Side-chain swaps in a nanobody directed at ribosomal protein L7ae

The surface covered by the binder comprised a short strand, the helices on either side of it, and neighbouring loops of the 50S ribosomal protein L7ae from a Nitrosopumilales archaeon. All structures and binding changes below were computed from predicted interfaces, and none was measured.

Target sequence: MAKILEKAVKDGMKEGKCIMGTKQAITSVKNSKLIVLSNSIPQDALEKIRGAAKNGKVSTIDFNGSSVELGKLCGVQYRVSTLSLSSMNESDLKSILKESKREVE

Starting nanobody sequence: QVQLVESGGGLVQAGGSLRLSCAASGFTGPIVQMHWYRQAPGKEREWVAAIDIGEDSTHYADSVKGRFTISRDNAKNTVYLQMNSLKPEDTAVYYCNVWGYLGPDYLLSYWGQGTQVTVSS

This is the structural model for those sequences.
């Protein structure tokens, strides 16, 4: 389980450093350090956010859970398909991305 | 320079109503997402309501659904929380959290200072 990611999201929500929503994540990509995607994100939205993230050179990570579960992690009671973290610890970012590559292998 | 000023808190009897305001100034571009949170003494801050302007949607915590309404006035860059049928459990400091643009590519968020709501039985 990616506990570092969960802590980063909870901390970011507390500090006002997370914006929720696929449209908001796309439009704010230049301010983003990490984009978090639920496993239930619709395909057309996924293609748009991945394209925006690639063009903005922002890393994406797949959250191991649905939009309901990502909403719960964010501390809200509605579905969140995409989350953008505008600021985070560089060490945590590196750890999250390294763990993600290991999980894919 | 961005400023958020919450107002409208106070003391009210159970069953009463209050309307909270969060007046935003200093954003140079559109405000895109607003939240209300609250924190009771000795408890963690909890999410209450959200308005997403781009998606034209509102959302509420289960504990306030049907009693609270989040809304906004675009002309004044102000978000409101209408709180009806108030209960002692609603007693908390209420905070607004606002996301908006300072430039075409600079989306930032800010927190207000909080406004106290006290509901007596």

Residues are numbered sequentially along each chain, without an antibody numbering scheme. Every swap was made in the binder, and each design was built from and compared with the best one so far, called the working design.

1. His59Leu, Trp99Glu and Tyr106Phe were introduced together. His59 (CDR2) had rested on target Tyr78, and Tyr106 (CDR3) had grazed target Asn31. Trp99 (CDR3) had covered target Gly16 to Ile19 and hydrogen-bonded to the Cys18 backbone. The swaps were predicted to be strongly destabilizing for binding and were dropped. No reliable pose emerged. A charged glutamate was probably a poor substitute for a broad ring against the strand, although its effect was not isolated.

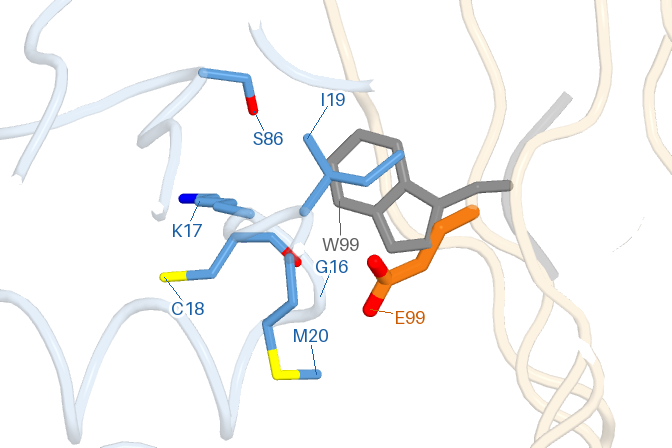
Trp99Glu laid onto the earlier pose near target Gly16 to Met20, with the old side chain gray, the new one orange and target residues blue. Here and below, any dashes link polar atoms that lie close in one sampled model; only those that persist from model to model count as bonds in the text.

2. Asp52Leu (CDR2) was paired with Leu107Phe (CDR3). Asp52 had hydrogen-bonded to target Gln24, while Leu107 had touched target Ile19 and Ser28 and bonded to Asn31 through its backbone. Predicted affinity was higher, and this became the working design. Leu52 lay against target Met20 and Tyr78, Phe107 stayed on Ile19, and binder Gln33 and Ile53 formed bonds to Gln24. Leucine plausibly suited this nonpolar patch better than a carboxylate.

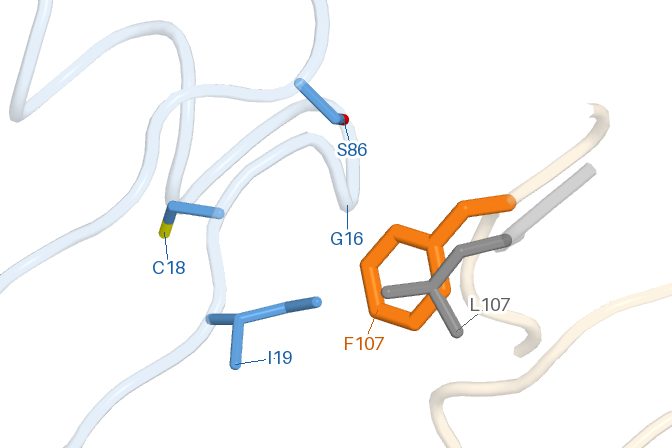
Leu107Phe beside target Gly16, Cys18, Ile19 and Ser86.

3. Tyr101Lys and Ser109Pro both altered CDR3. Tyr101 had touched and hydrogen-bonded to target Asn31, whereas Ser109 had only brushed target Glu15 and Gly16. This design was expected to bind less tightly and was set aside. Lys101 found no lasting partner, and although Pro109 met target Gly16 and Lys17, binder Phe107 left Ile19. Losing the tyrosine ring or stiffening the backbone may have displaced the loop.

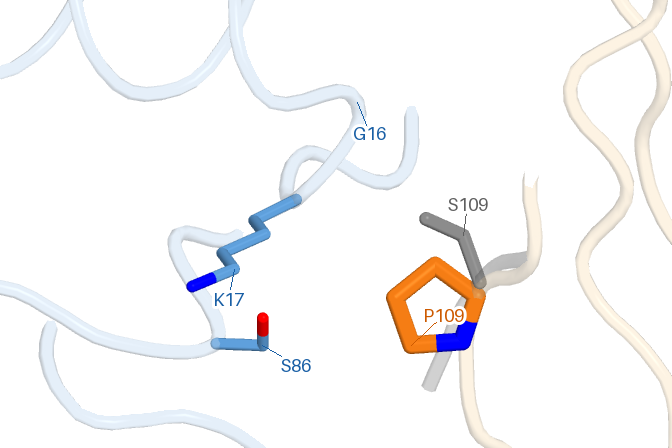
Ser109Pro beside target Gly16, Lys17 and Ser86.

4. Leu52Met was combined with Ser109Gly. Leu52 had lain on target Met20 and Tyr78, and Ser109 at the edge of Glu15 and Gly16. The model expected greatly diminished binding, so neither swap was kept. The binder could not be placed with confidence, leaving no contacts to explain the result. Both swaps added flexibility, which may have been costly.

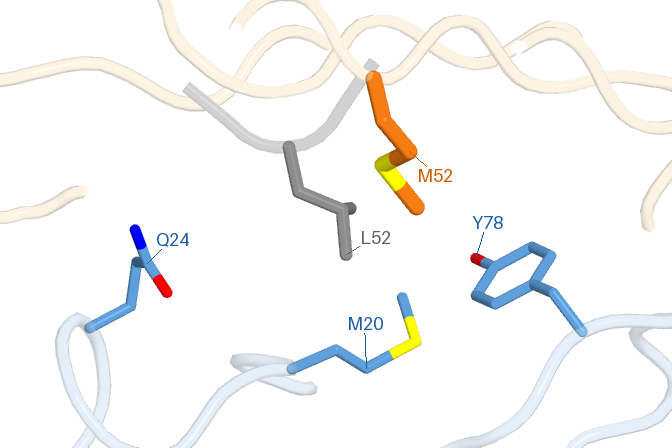
Leu52Met near target Met20, Gln24 and Tyr78.

5. Glu55Pro (CDR2) accompanied Leu108Ile (CDR3). Glu55 had touched target Gly21, Lys23 and Gln24 and hydrogen-bonded to the backbone of Thr22, Lys23 and Gln24. Leu108 had skimmed target Gly16 and Lys17. The prediction was a large regression, and the design was discarded. Pro55 only grazed Gln24, Ile108 only grazed Gly16, and binder Gln33 lost its hydrogen bonds. The glutamate had probably capped the exposed backbone amides at the start of the target helix, which proline cannot do.

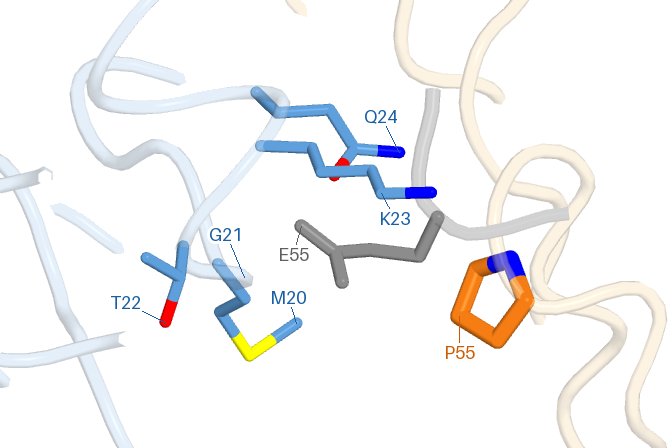
Glu55Pro beside target Met20 to Gln24.

6. Val32Ala (CDR1), Leu52Ile and Ser109Thr were made together. Val32 had contacted target Ile19, Leu52 the Met20 and Tyr78 patch, and Ser109, faintly, Glu15 and Gly16. The modelled complex was much less stable, and the working design stood. No dependable pose was found. The swaps were chemically mild, but a smaller side chain at 32 or branching next to the backbone at 52 and 109 may have spoiled the fit.

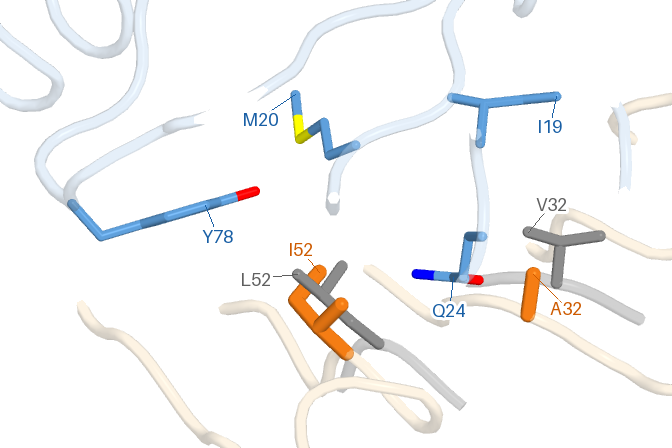
Leu52Ile and Val32Ala near target Ile19, Met20, Gln24 and Tyr78.

7. Ile53Pro (CDR2) was paired with Ser109Thr. The Ile53 backbone had hydrogen-bonded to target Gln24, and Ser109 had lightly touched Glu15 and Gly16. The computed effect on binding was strongly destabilizing, and both swaps were dropped. Pro53 touched Gln24 without the bond, and Thr109 met Gly16. Binder Gln33 lost its bonds to target Cys18 and Gln24, and Leu52 left Met20. Proline, which lacks an amide hydrogen, may have unsettled this polar network.

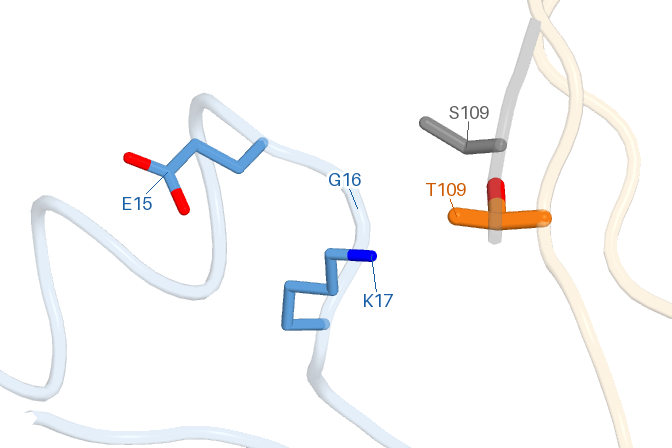
Ser109Thr beside target Glu15, Gly16 and Lys17.

8. Tyr101Ser and Ser109Asp removed a ring bonded to target Asn31 and a serine bordering target Glu15 and Gly16. Predicted affinity was far lower, and the design was not retained. Asp109 formed a salt bridge with target Lys17, but Ser101 held no contact and binder Phe107 came off Ile19. As in design 3, changing these two positions seemed to disturb CDR3, and the new charge pair did not compensate.

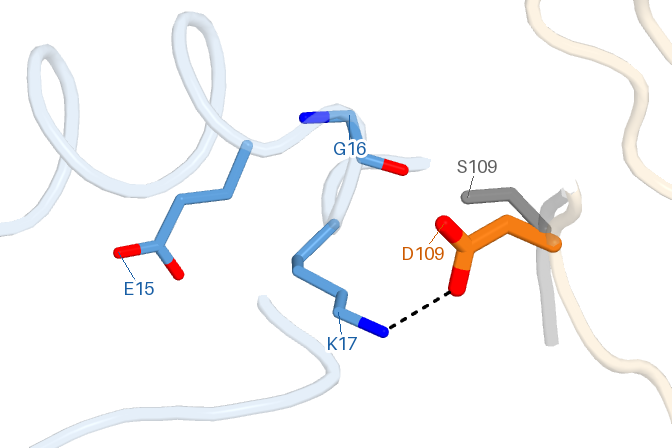
Ser109Asp beside target Glu15, Gly16 and Lys17.

9. Glu55Lys was combined with Asp105Glu (CDR3). Glu55 had bonded to the target backbone from Thr22 to Gln24, and Asp105 had formed a salt bridge with target Lys30. The design was expected to bind less tightly and was set aside. Glu105 preserved the bridge, but Lys55 lost contact and the pose shifted. A positive charge was probably ill suited to the helix amides and the adjacent target Lys23.

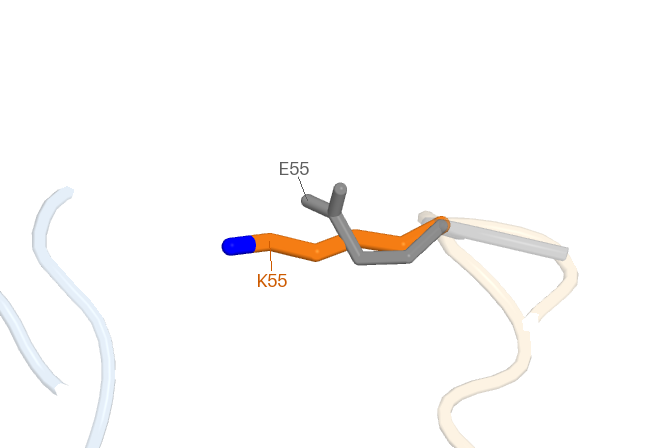
Glu55Lys, with no target residue close enough to be drawn.

10. Leu52Phe and Ile53Asp changed neighbours in CDR2. Leu52 had touched target Met20 and Tyr78, and the Ile53 backbone had bonded to Gln24. The model expected sharply diminished binding, so the working design remained. The binder shifted, with Phe52 reaching only Tyr78 and Asp53 making no steady contact. Binder Gln33 and Gly54 also lost their bonds to target Gln24. The ring may have been too bulky, or the new charge poorly accommodated.

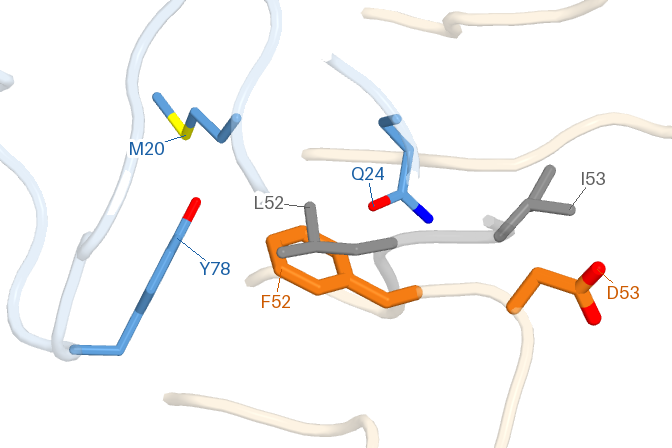
Leu52Phe and Ile53Asp near target Met20, Gln24 and Tyr78.

11. Gly54Asn (CDR2), Trp99Phe and Phe107Trp were introduced together. The Gly54 backbone had bonded to target Gln24, Trp99 had touched target Met13, Gly16 and Cys18, and Phe107 had rested on Ile19. The prediction showed essentially no change, and the swaps were not carried forward. Asn54 added a bond to target Thr27, Phe99 covered Lys17 to Ile19, and Trp107 spanned Ile19, Ser28 and Asn31. Binder Tyr101 lost its bond to Asn31. Other aromatic rings thus seemed tolerable at 99 and 107, though gains and losses may have cancelled.

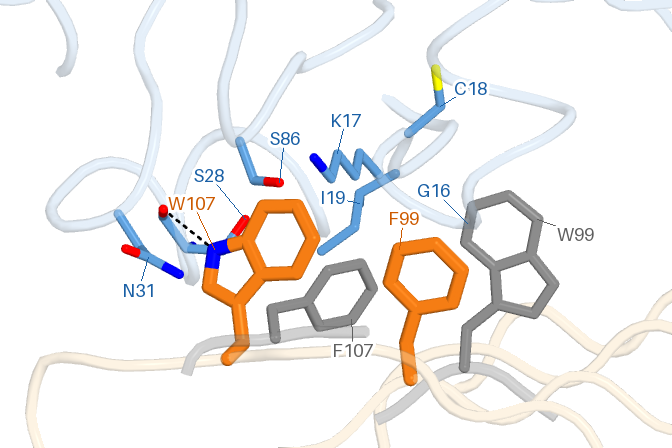
Trp99Phe and Phe107Trp beside target Gly16 to Ile19, Ser28 and Asn31.

12. Val32Lys, Gly54Asp and Tyr106Trp altered all three CDRs. Val32 had touched target Ile19, the Gly54 backbone had bonded to Gln24, and Tyr106 had lacked a steady partner. The modelled complex was more stable and became the working design. Lys32 met target Gln24, Asp54 lay against Lys23 and Gln24, and Trp106 just reached Asn31. Binder Trp99 regained Ile19 and its bond to the Cys18 backbone. Fuller coverage of the helix and strand may have outweighed the loss of some bonds to Gln24.

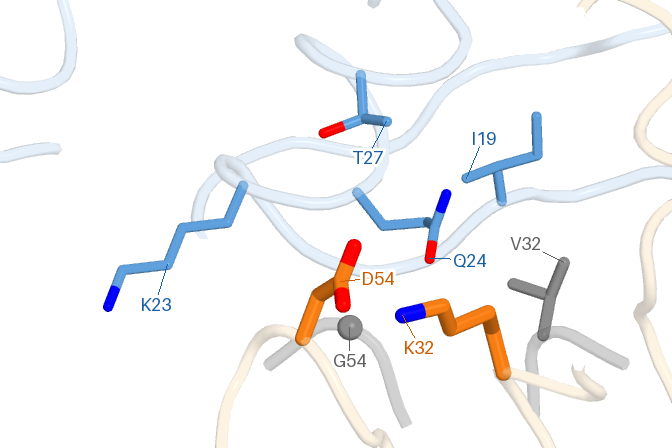
Gly54Asp and Val32Lys near target Ile19, Lys23, Gln24 and Thr27.

13. Gln33Tyr (CDR1), Glu55Asp and Ser109Trp each replaced a residue bonded to the target backbone: Gln33 at Met20, Glu55 at Lys23 and Gln24, and Ser109 at Gly16. The swaps were predicted to destabilize binding severely and were dropped. No reliable pose was obtained. The large rings may have crowded the interface, and aspartate may have been too short to reach the helix amides.

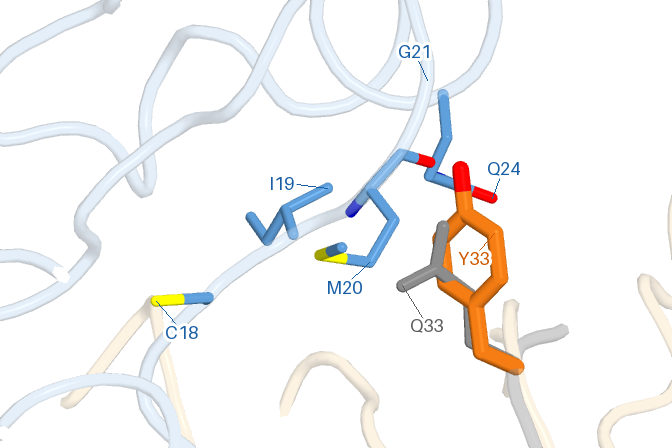
Gln33Tyr laid onto the earlier pose near target Cys18 to Gly21 and Gln24.

14. Tyr101Ser was paired with Phe107Asn. Tyr101 had by then bonded to target Gln24, while Phe107 had covered target Ile19, Gln24 and Ser28 and bonded to Asn31 through its backbone. Computed affinity was much lower, and the design was discarded. The pose moved, leaving Ser101 without a partner and Asn107 only brushing target Gly16 and Lys17. Small polar side chains probably could not fill the space between strand and helix.

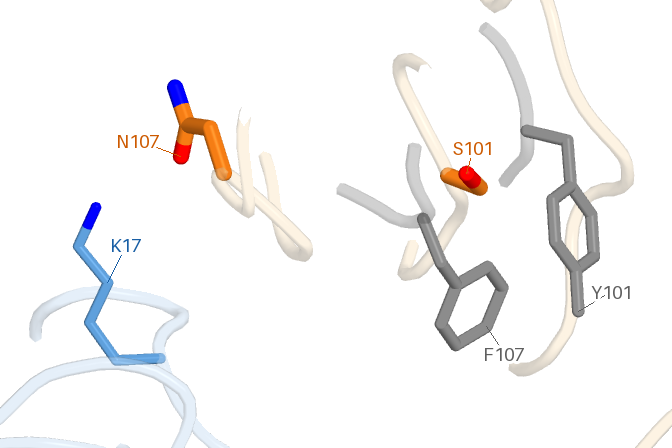
Phe107Asn and Tyr101Ser, with target Lys17 drawn.

15. Ser57Glu (CDR2) and Gly103Ser (CDR3) changed residues that had no steady contact with the target. The design was expected to bind more tightly and became the working design. Neither new residue made a lasting contact. Binder Glu55 regained its bond to the target Thr22 backbone, while Asp105 lost its packing against Lys30. These contacts did not clearly explain the gain, which may have reflected loop shape.

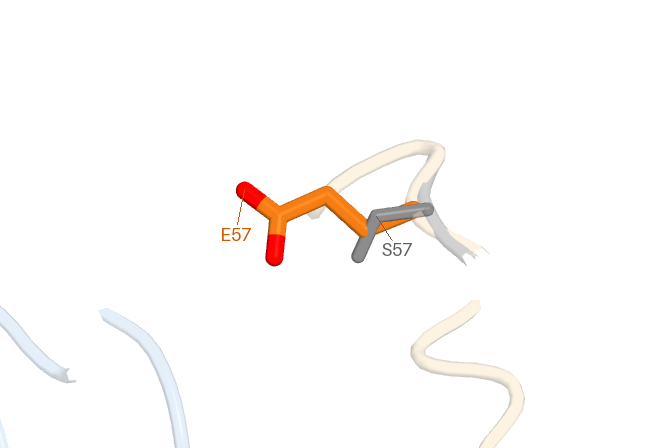
Ser57Glu, with no target residue close enough to be drawn.

16. Asp54Gly was combined with Ser109Asn. Asp54 had rested on target Gln24, and Ser109 had hydrogen-bonded to the target Gly16 backbone. The model expected greatly diminished binding, and neither swap was kept. Gly54 only skimmed Lys23 and Gln24, and Asn109 touched Gly16 without the bond. Binder Gln33 and Leu52 both lost their packing on target Met20. Glycine had been tolerated at 54 earlier, which cast some suspicion on Asn109, though in a different background.

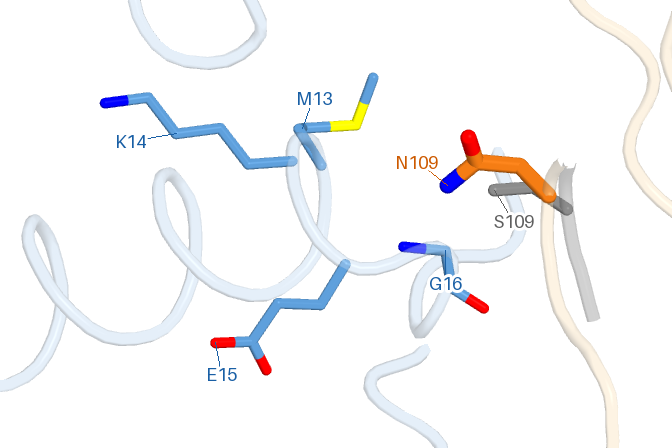
Ser109Asn beside target Met13 to Gly16.

17. Asp54Asn accompanied Leu108Asp. Asp54 had touched target Gln24, and Leu108 had no persistent contact. The prediction was an improvement, and both swaps were adopted. Asn54 lay against target Lys23 and Gln24 and hydrogen-bonded to the latter, while Asp108 formed a salt bridge with target Lys17. Binder Trp99 and Ser109 gained bonds to Gly16 and Lys17, respectively, although Phe107 lost its bond to Asn31. Either the amide, which can both donate and accept hydrogen bonds, or the new charge pair could have contributed.

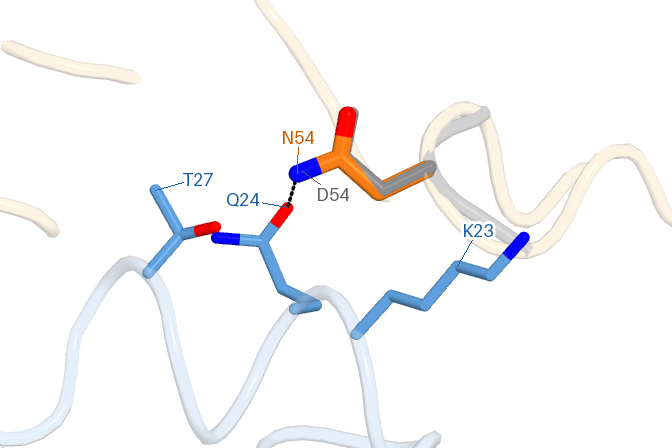
Asp54Asn beside target Lys23, Gln24 and Thr27.

Design 17 was the best overall, with a confidently modelled interface and predicted binding far better than at the start. It carried Val32Lys, Asp52Leu, Gly54Asn, Ser57Glu, Gly103Ser, Tyr106Trp, Leu107Phe and Leu108Asp.

Final nanobody sequence: QVQLVESGGGLVQAGGSLRLSCAASGFTGPIKQMHWYRQAPGKEREWVAAILINEDETHYADSVKGRFTISRDNAKNTVYLQMNSLKPEDTAVYYCNVWGYLSPDWFDSYWGQGTQVTVSS

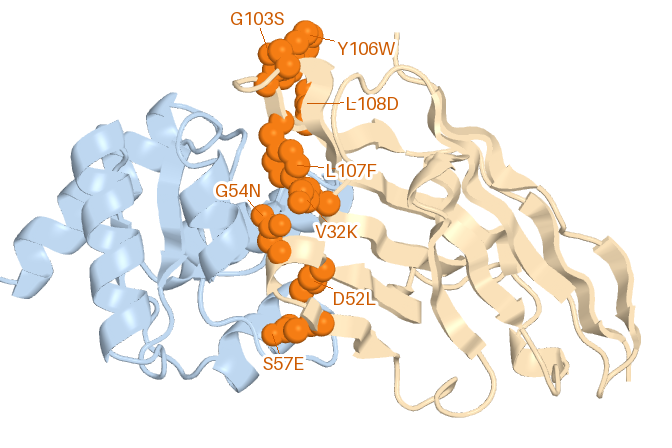
The whole final complex, with the target pale blue, the binder pale orange and side chains that differ from the start as orange spheres.

Because swaps always came in groups, the preferences of single positions remained inferences. The predictions favored nonpolar cover for two target patches: aromatic rings at binder 99 and 107 around Ile19, and leucine at 52 against Met20 and Tyr78. Binder Trp47 and His59 also rested on Tyr78 in the final complex.

Around these patches, the predictions favored polar side chains matched to the target backbone: Gln33 for Cys18 and Met20, Glu55 for the helix start at Thr22 to Gln24, and Ser109 for Gly16. Binder Asn54 and Tyr101 supplied hydrogen bonds to target Gln24, and aspartates at binder 105 and 108 paired with target Lys30 and Lys17.

Predicted binding fell in every design that replaced binder Leu52, Ile53, Glu55, Tyr101 or Ser109, even conservatively, and in those that put a small polar or charged residue in place of the ring at 99 or 107. The predictions therefore favored preserving these positions and adding polar contacts at their edges.